Designing a minibinder against an RrF2 family transcriptional regulator

Our target is an RrF2 family transcriptional regulator from Eggerthellaceae.

Target sequence: MLINAAQDYALRMCCHLARHGGTASSKEISKATGAPRDYLIQLAQHLREAGIVEGMAGKHGGYRLAKAPWEVSVLAVMEAVYETGEARKLGAEAGYAERQALDVLDGITLLEAM

Starting binder: MARPRPSPDTIPDLLSRVRASIGITDPEFLRELRSFLREQIRRYPPNSVASRVLIIFLRHLEPMLRAAEEEERRRRRRR

This is the structural model for those sequences.
């Protein structure tokens, strides 16, 4: 499948944050996306490492987008949560049509997907 | 030059390179890519974020395919 489960949940999270416009708690994001909170925290760690989201500490902490929705491509979100072994395998063995699809996905932003 | 050359990672530059280097202007390839995307969309629940992303992708592809098909028709007229 072109979009796996981790990528789908990461896109749901990022689209929710884009619509929200501010900081959303992990509980709030879990309700909106249908993903368990522990799983969202793992995805958020990868998205933070990629500079796509930021974590907010404190009593009312949570996550927010680190960039404007028009600055974040769908492909960037998908790559941030892709497992290294599987990403290397797909990149090396990807068919012509799949590589073309990935390049067009890099042209689609969260603003369009939200 | 007052401005450095844009990175190839900018969206307009990437689409331009794809069109120039890998045959995205080939109508047979674009028809194959359209079929691939339609198959992928069927693998997701309706109204899911994944299906929405792929539908948007398909919509971006349509003007490219239309342009490629018009160029194909022009070549047939020129012989």
């Amino acid at each position: 499948m072109l979009i796996n489960a981790a990528q789908d949940y990461a896109l749901r999270m990022c689209c929710h944050l884009a619509r929200h416009g501010g900081t959303a708690s992990s509980k709030e994001i879990s309700k909106a996306t249908g993903a368990p909170r522990d799983y969202l925290i793992q995805l958020a760690q990868h998205l933070r490492e990629a500079g796509i989201v930021e974590g907010m500490a404190g009593k009312h902490g949570g996550y927010r987008l680190a960039k404007a929705p028009w600055e974040v491509s769908v492909l960037a979100v998908m790559e941030a949560v892709y497992e290294t072994g599987e990403a290397r395998k797909l990149g090396a063995e990807a068919g012509y049509a799949e590589r073309q699809a990935l390049d067009v996905l890099d042209g689609i932003t969260l603003l369009e997907a939200m | 030059m007052a401005r450095p050359r844009p990175s190839p990672d900018t969206i307009p530059d990437l689409l331009s390179r794809v069109r120039a280097s890998i045959g995205i202007t080939d109508p047979e390839f674009l028809r194959e890519l359209r079929s691939f995307l339609r198959e992928q969309i069927r693998r997701y629940p309706p109204n899911s974020v994944a299906s929405r992303v792929l539908i948007i992708f398909l919509r971006h592809l349509e003007p490219m395919l239309r342009a490629a098909e018009e160029e194909e028709r022009r070549r047939r007229r020129r012989r």

Every structure and effect we discuss is computed, with effects drawn from comparing predicted interfaces rather than from measurement.

We begin with Q40E, in the binder's second helix. Its predicted binding is judged equivalent to that of the parent sequence, our best design so far. Glutamate keeps glutamine's hydrogen bond to the backbone of target L2 and also touches M1, but the pose shifts and binder H60 loses its hydrogen bond to target E112. The parent stays.

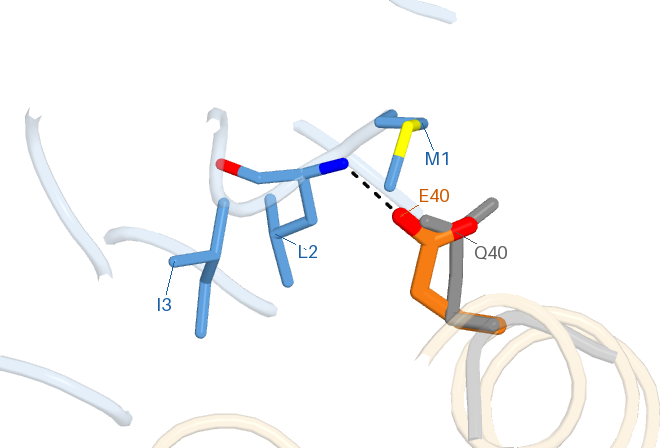
Q40E beside target M1, L2 and I3, with the old side chain gray, the new one orange and target residues blue. Throughout, dashed lines are the polar contacts of just the one model drawn; the description keeps to bonds found in a majority of the models.

Next comes L14F+Y44Q, which the model reckons a weaker binder. L14, in the first helix, has no steady contact, while loop residue Y44 lies against target M1 and I3 and hydrogen bonds to the I3 backbone. The variant cannot be placed reliably, so we cannot tell which swap is responsible.

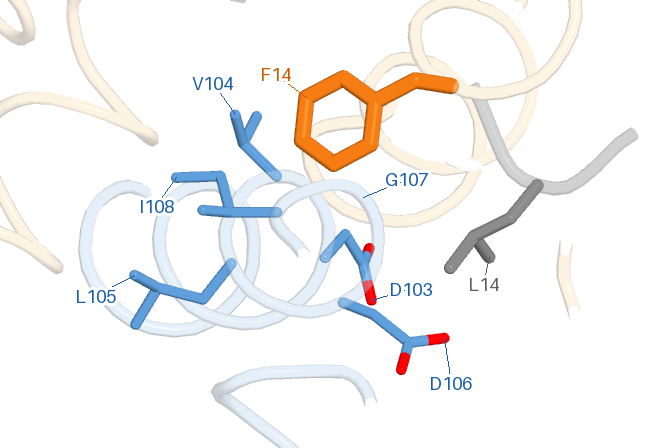
L14F, overlaid on the earlier pose, near target D103 through I108.

With L14R in place, the target is predicted to be engaged as well as before. Arginine forms a salt bridge with target D106 as the pose shifts, yet this new charge pair brings no net gain, and we keep leucine.

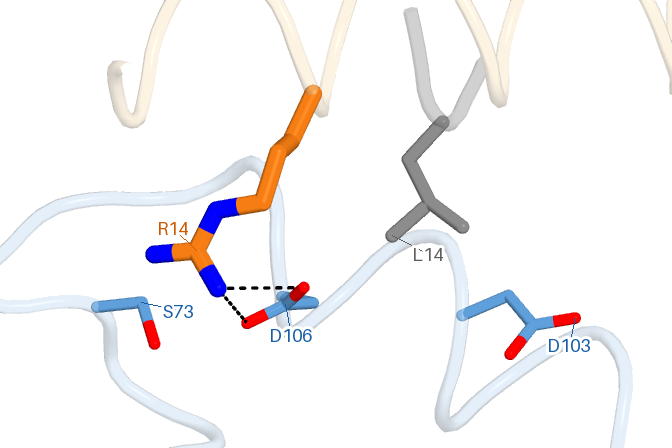
L14R with target S73, D103 and D106.

Now V49L+R52E, both in the third helix. Its modelled affinity seems far lower than the parent's. V49 nestles against target L11 and R12, and binder R52 sits near the like charge of target R19. Reversing that charge looks helpful on paper, but no dependable pose emerges. Leucine may crowd the site, though this round cannot separate the swaps.

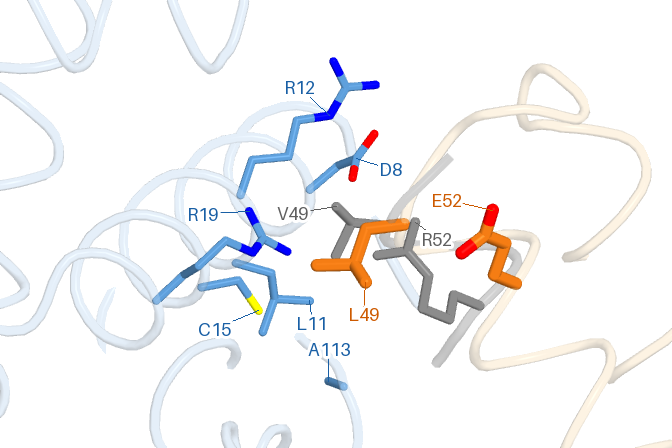
V49L+R52E among target D8, L11, R12, C15, R19 and A113.

For V49E alone, affinity is estimated to be lower, again with an uncertain pose. Although target R12 offers a positive charge, the spot beside target L11 probably suits a compact nonpolar side chain better.

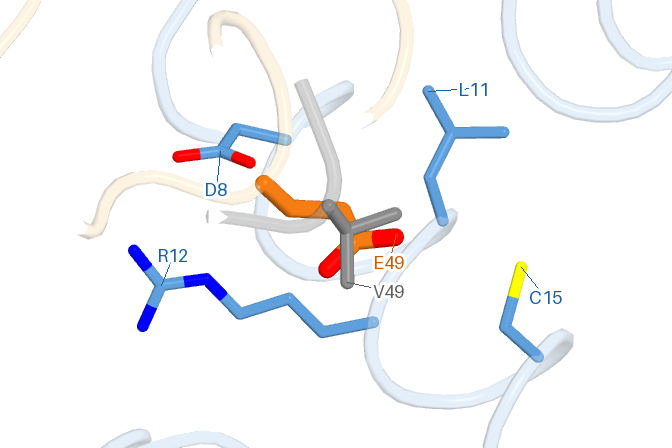
V49E with target D8, L11, R12 and C15.

The verdict on Q40W+Y44L+V49I is a sharp drop in predicted affinity. Tryptophan and leucine replace the residues that hydrogen bond to the backbone of target L2 and I3, and isoleucine adds bulk beside target L11. Any of these could matter, and there is no reliable pose to tell us which.

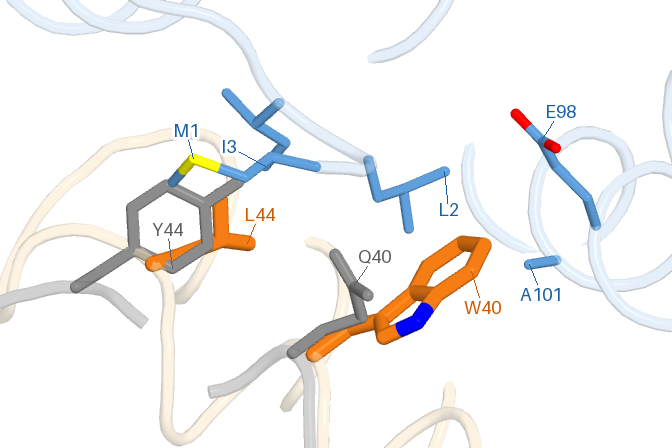
Q40W+Y44L, overlaid on the earlier pose, near target M1, L2, I3, E98 and A101.

We turn to H60R, in the third helix, and its computed binding is judged better. Histidine touches target I108 and hydrogen bonds to E112. Arginine makes a salt bridge with E112, hydrogen bonds to the G107 backbone and rests on V104. Its reach and charge probably explain the gain, although the pose also shifts. This becomes the parent sequence.

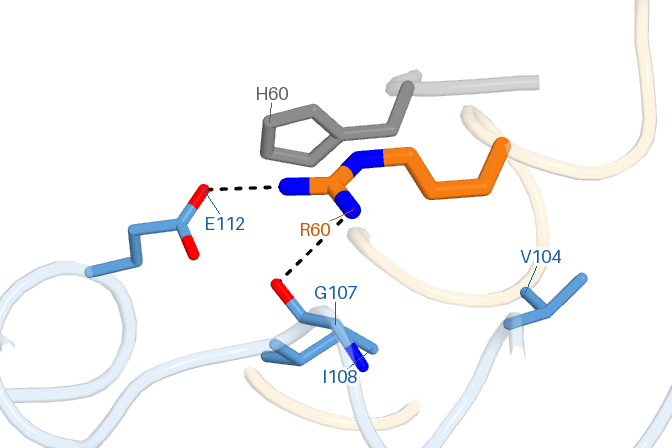
H60R with target V104, G107, I108 and E112.

By the model's reckoning, L15N binds as well as the parent. This first-helix swap gives up leucine's contact with target L102, while binder F29 settles against target A97, E98 and A101 in a shifted pose, perhaps compensating. We leave the swap behind.

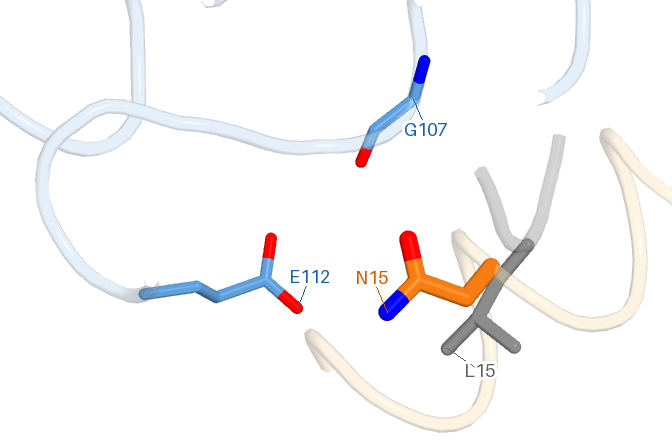
L15N, with the old binder overlaid on the new pose and target G107 and E112 drawn.

With L54F in the third helix, the target is predicted to be engaged far worse. Leucine lies against target I3. Phenylalanine reaches L2 as well, but binder I11, P12 and L15 lose their contacts with target M78, Y82 and L102. The ring may be too bulky to let the first helix seat itself.

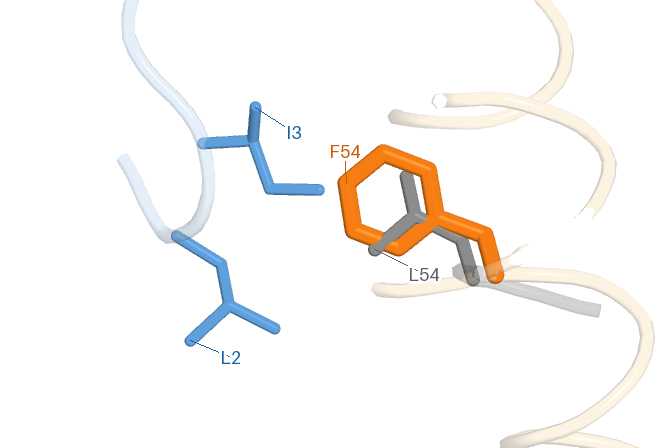
L54F beside target L2 and I3.

The next round is T10S+F36Q, whose modelled affinity appears higher. T10, in the opening loop, touches target Y82, and F36, in the second helix, touches target L2. Neither replacement makes a steady contact. Elsewhere binder F29 gains target A97 and E98, and binder F57 regains target A101, so the benefit may be indirect. We carry both swaps forward.

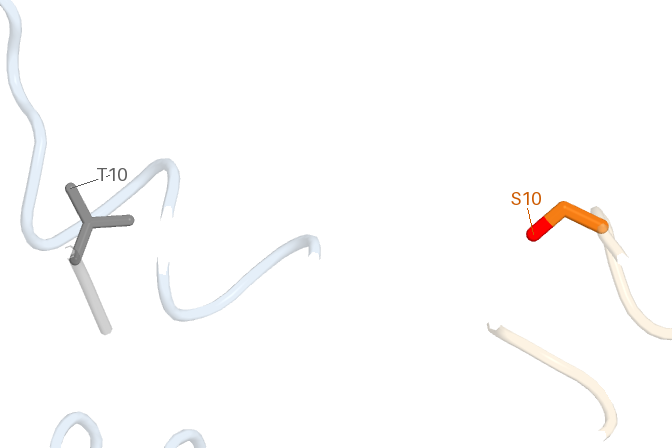
T10S, with the old binder overlaid on the new pose and no target residue close enough to draw.

For P8V+P12F, affinity is estimated to be close to the parent's. Neither proline has a steady contact. Valine, in the opening loop, makes a backbone hydrogen bond with target M1, and phenylalanine, in the first helix, meets target L75, E79, Y82 and L90. The contacts don't explain why this yields no gain, and the parent stands.

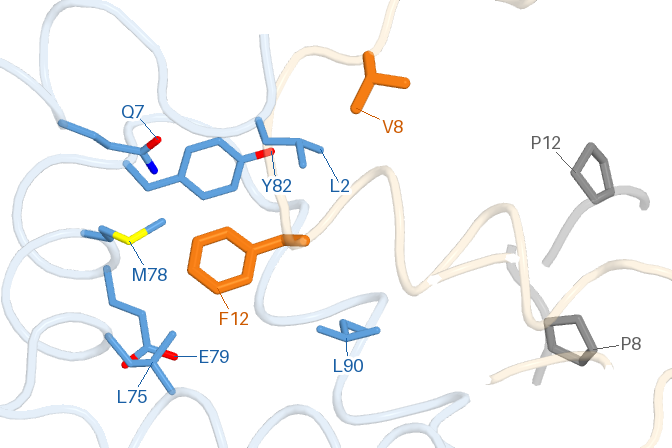
P8V+P12F, with the old binder overlaid on the new pose, near target L2, L75, M78, E79, Y82 and L90.

The verdict on P12F+Q40D is improved predicted affinity. The ring now sits among target L75, M78, E79, Y82 and A87, a largely nonpolar patch. Where Q40 merely touches target L2, aspartate hydrogen bonds to its backbone and contacts M1. Binder D9 and S10 also gain hydrogen bonds to target N4 and M1. Since P12F brings no gain alongside P8V, we credit this pair as a whole, and it becomes the parent sequence.

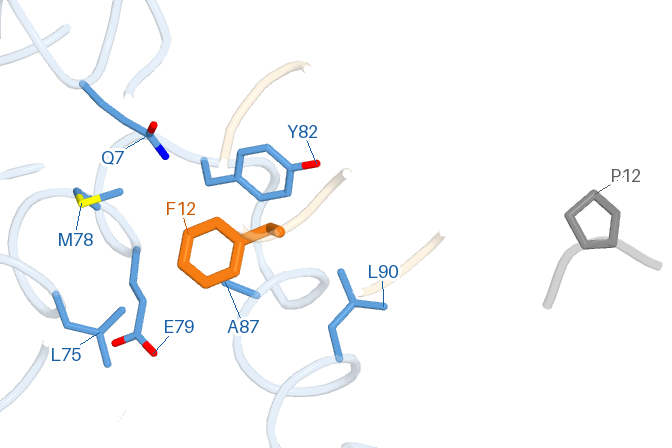
P12F, with the old binder overlaid on the new pose, among target L75, M78, E79, Y82 and A87.

Then we have I56L, in the third helix, and its computed binding is judged worse. Leucine keeps isoleucine's contacts with target I108 and E112 and adds A113, but binder D9 loses its hydrogen bond to target N4, and binder F29 leaves target A101. The different branching may nudge the whole binder. Isoleucine stays.

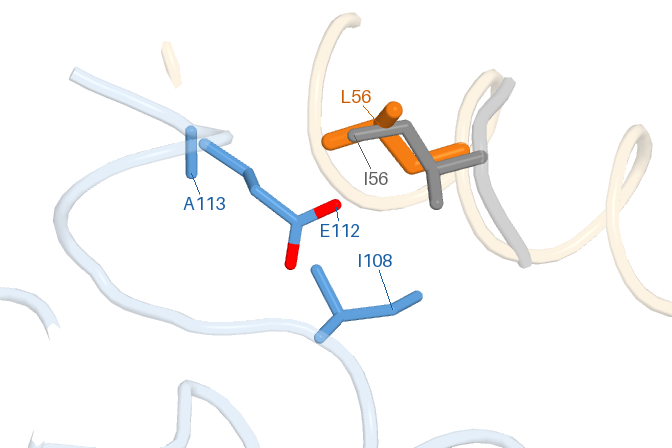
I56L with target I108, E112 and A113.

The model reckons L15I+R43A+M64F a stronger binder. Isoleucine keeps leucine's contacts with target E98 and L102, and alanine, in the second helix, still touches target M1. In the third helix, phenylalanine extends methionine's contact with target Q100 to V104. That added nonpolar packing is a plausible contributor, but no swap is isolated. All are carried forward.

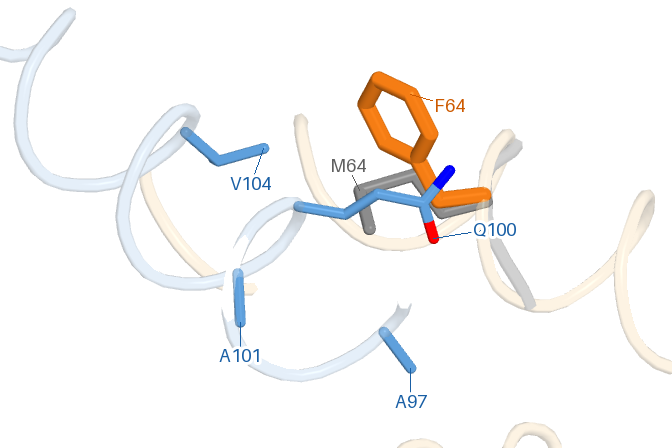
M64F with target A97, Q100, A101 and V104.

With L37A+Y44S in place, the target is predicted to be engaged about as well as before. Alanine, in the second helix, only grazes target L2, and serine gives up tyrosine's contact with M1 and hydrogen bond to I3. Binder L54 picks up target L2, and binder F12 picks up target L102, perhaps making up the difference. So Y44 seems dispensable in this setting, though we keep the parent.

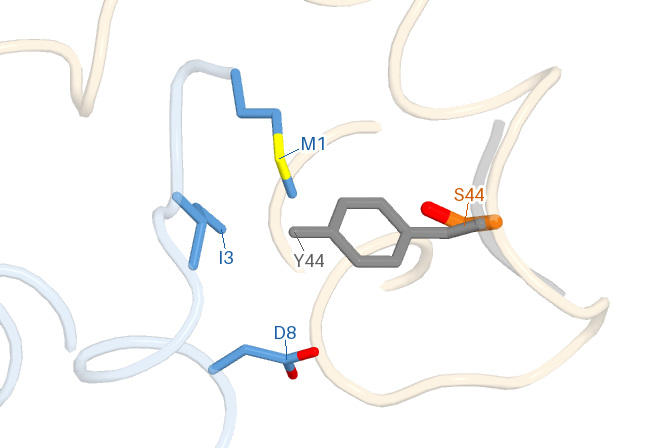
Y44S near target M1, I3 and D8.

For F29Y+A43N, both in the second helix, modelled affinity seems far lower. F29 lies across target A97, E98 and A101, whereas tyrosine just brushes A101. Asparagine still touches target M1, but the opening loop loses hydrogen bonds to M1 and N4. The added hydroxyl may fit poorly against the target helix, though asparagine could share the blame. Neither swap is kept.

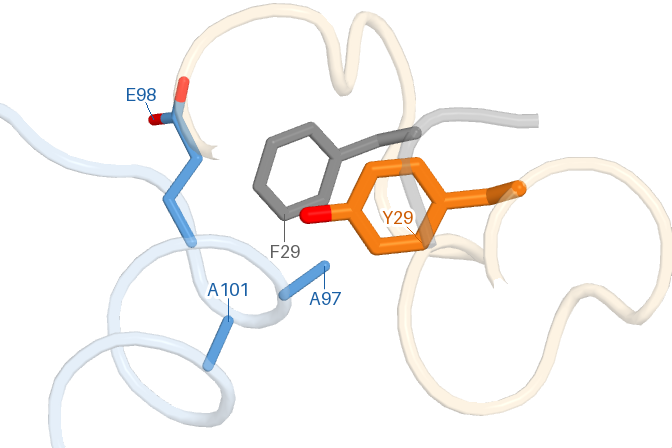
F29Y with target A97, E98 and A101.

Our best design therefore carries T10S+P12F+L15I+F36Q+Q40D+R43A+H60R+M64F. It is predicted to bind far better than the start, with a confidently modelled interface.

Final binder: MARPRPSPDSIFDLISRVRASIGITDPEFLRELRSQLREDIRAYPPNSVASRVLIIFLRRLEPFLRAAEEEERRRRRRR

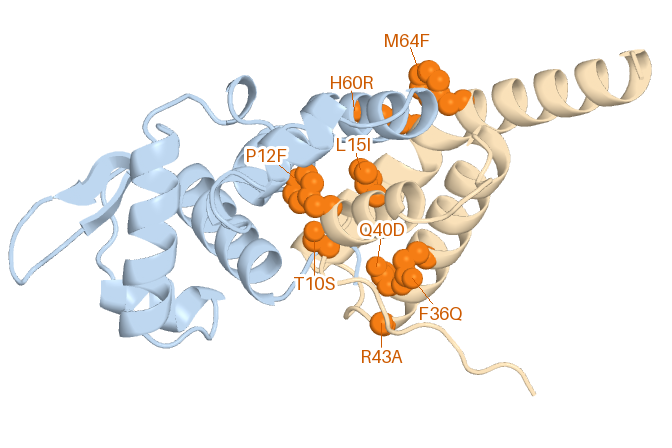
The final complex, with the target pale blue, the binder pale orange and the changed side chains as orange spheres.

What does this target want? The predictions favor nonpolar cover for its helical face from A97 to L105, supplied by binder I11, I15, F29, F57 and F64, and a ring at binder position 12 beside target L75, M78 and Y82, when paired with D40. They favor hydrogen bonds to the target's first residues, from the opening loop and D40, and a long, positive side chain at position 60 for target E112.

In the third helix, the predictions favor keeping the compact V49 against target L11, L54 against I3 and I56 against I108. They argue against glutamate at 49, phenylalanine at 54 and leucine at 56, and, less certainly, against larger nonpolar residues at 49, tryptophan at 40 and tyrosine at 29. Throughout, a new local contact seems to help only if the rest of the interface stays well seated.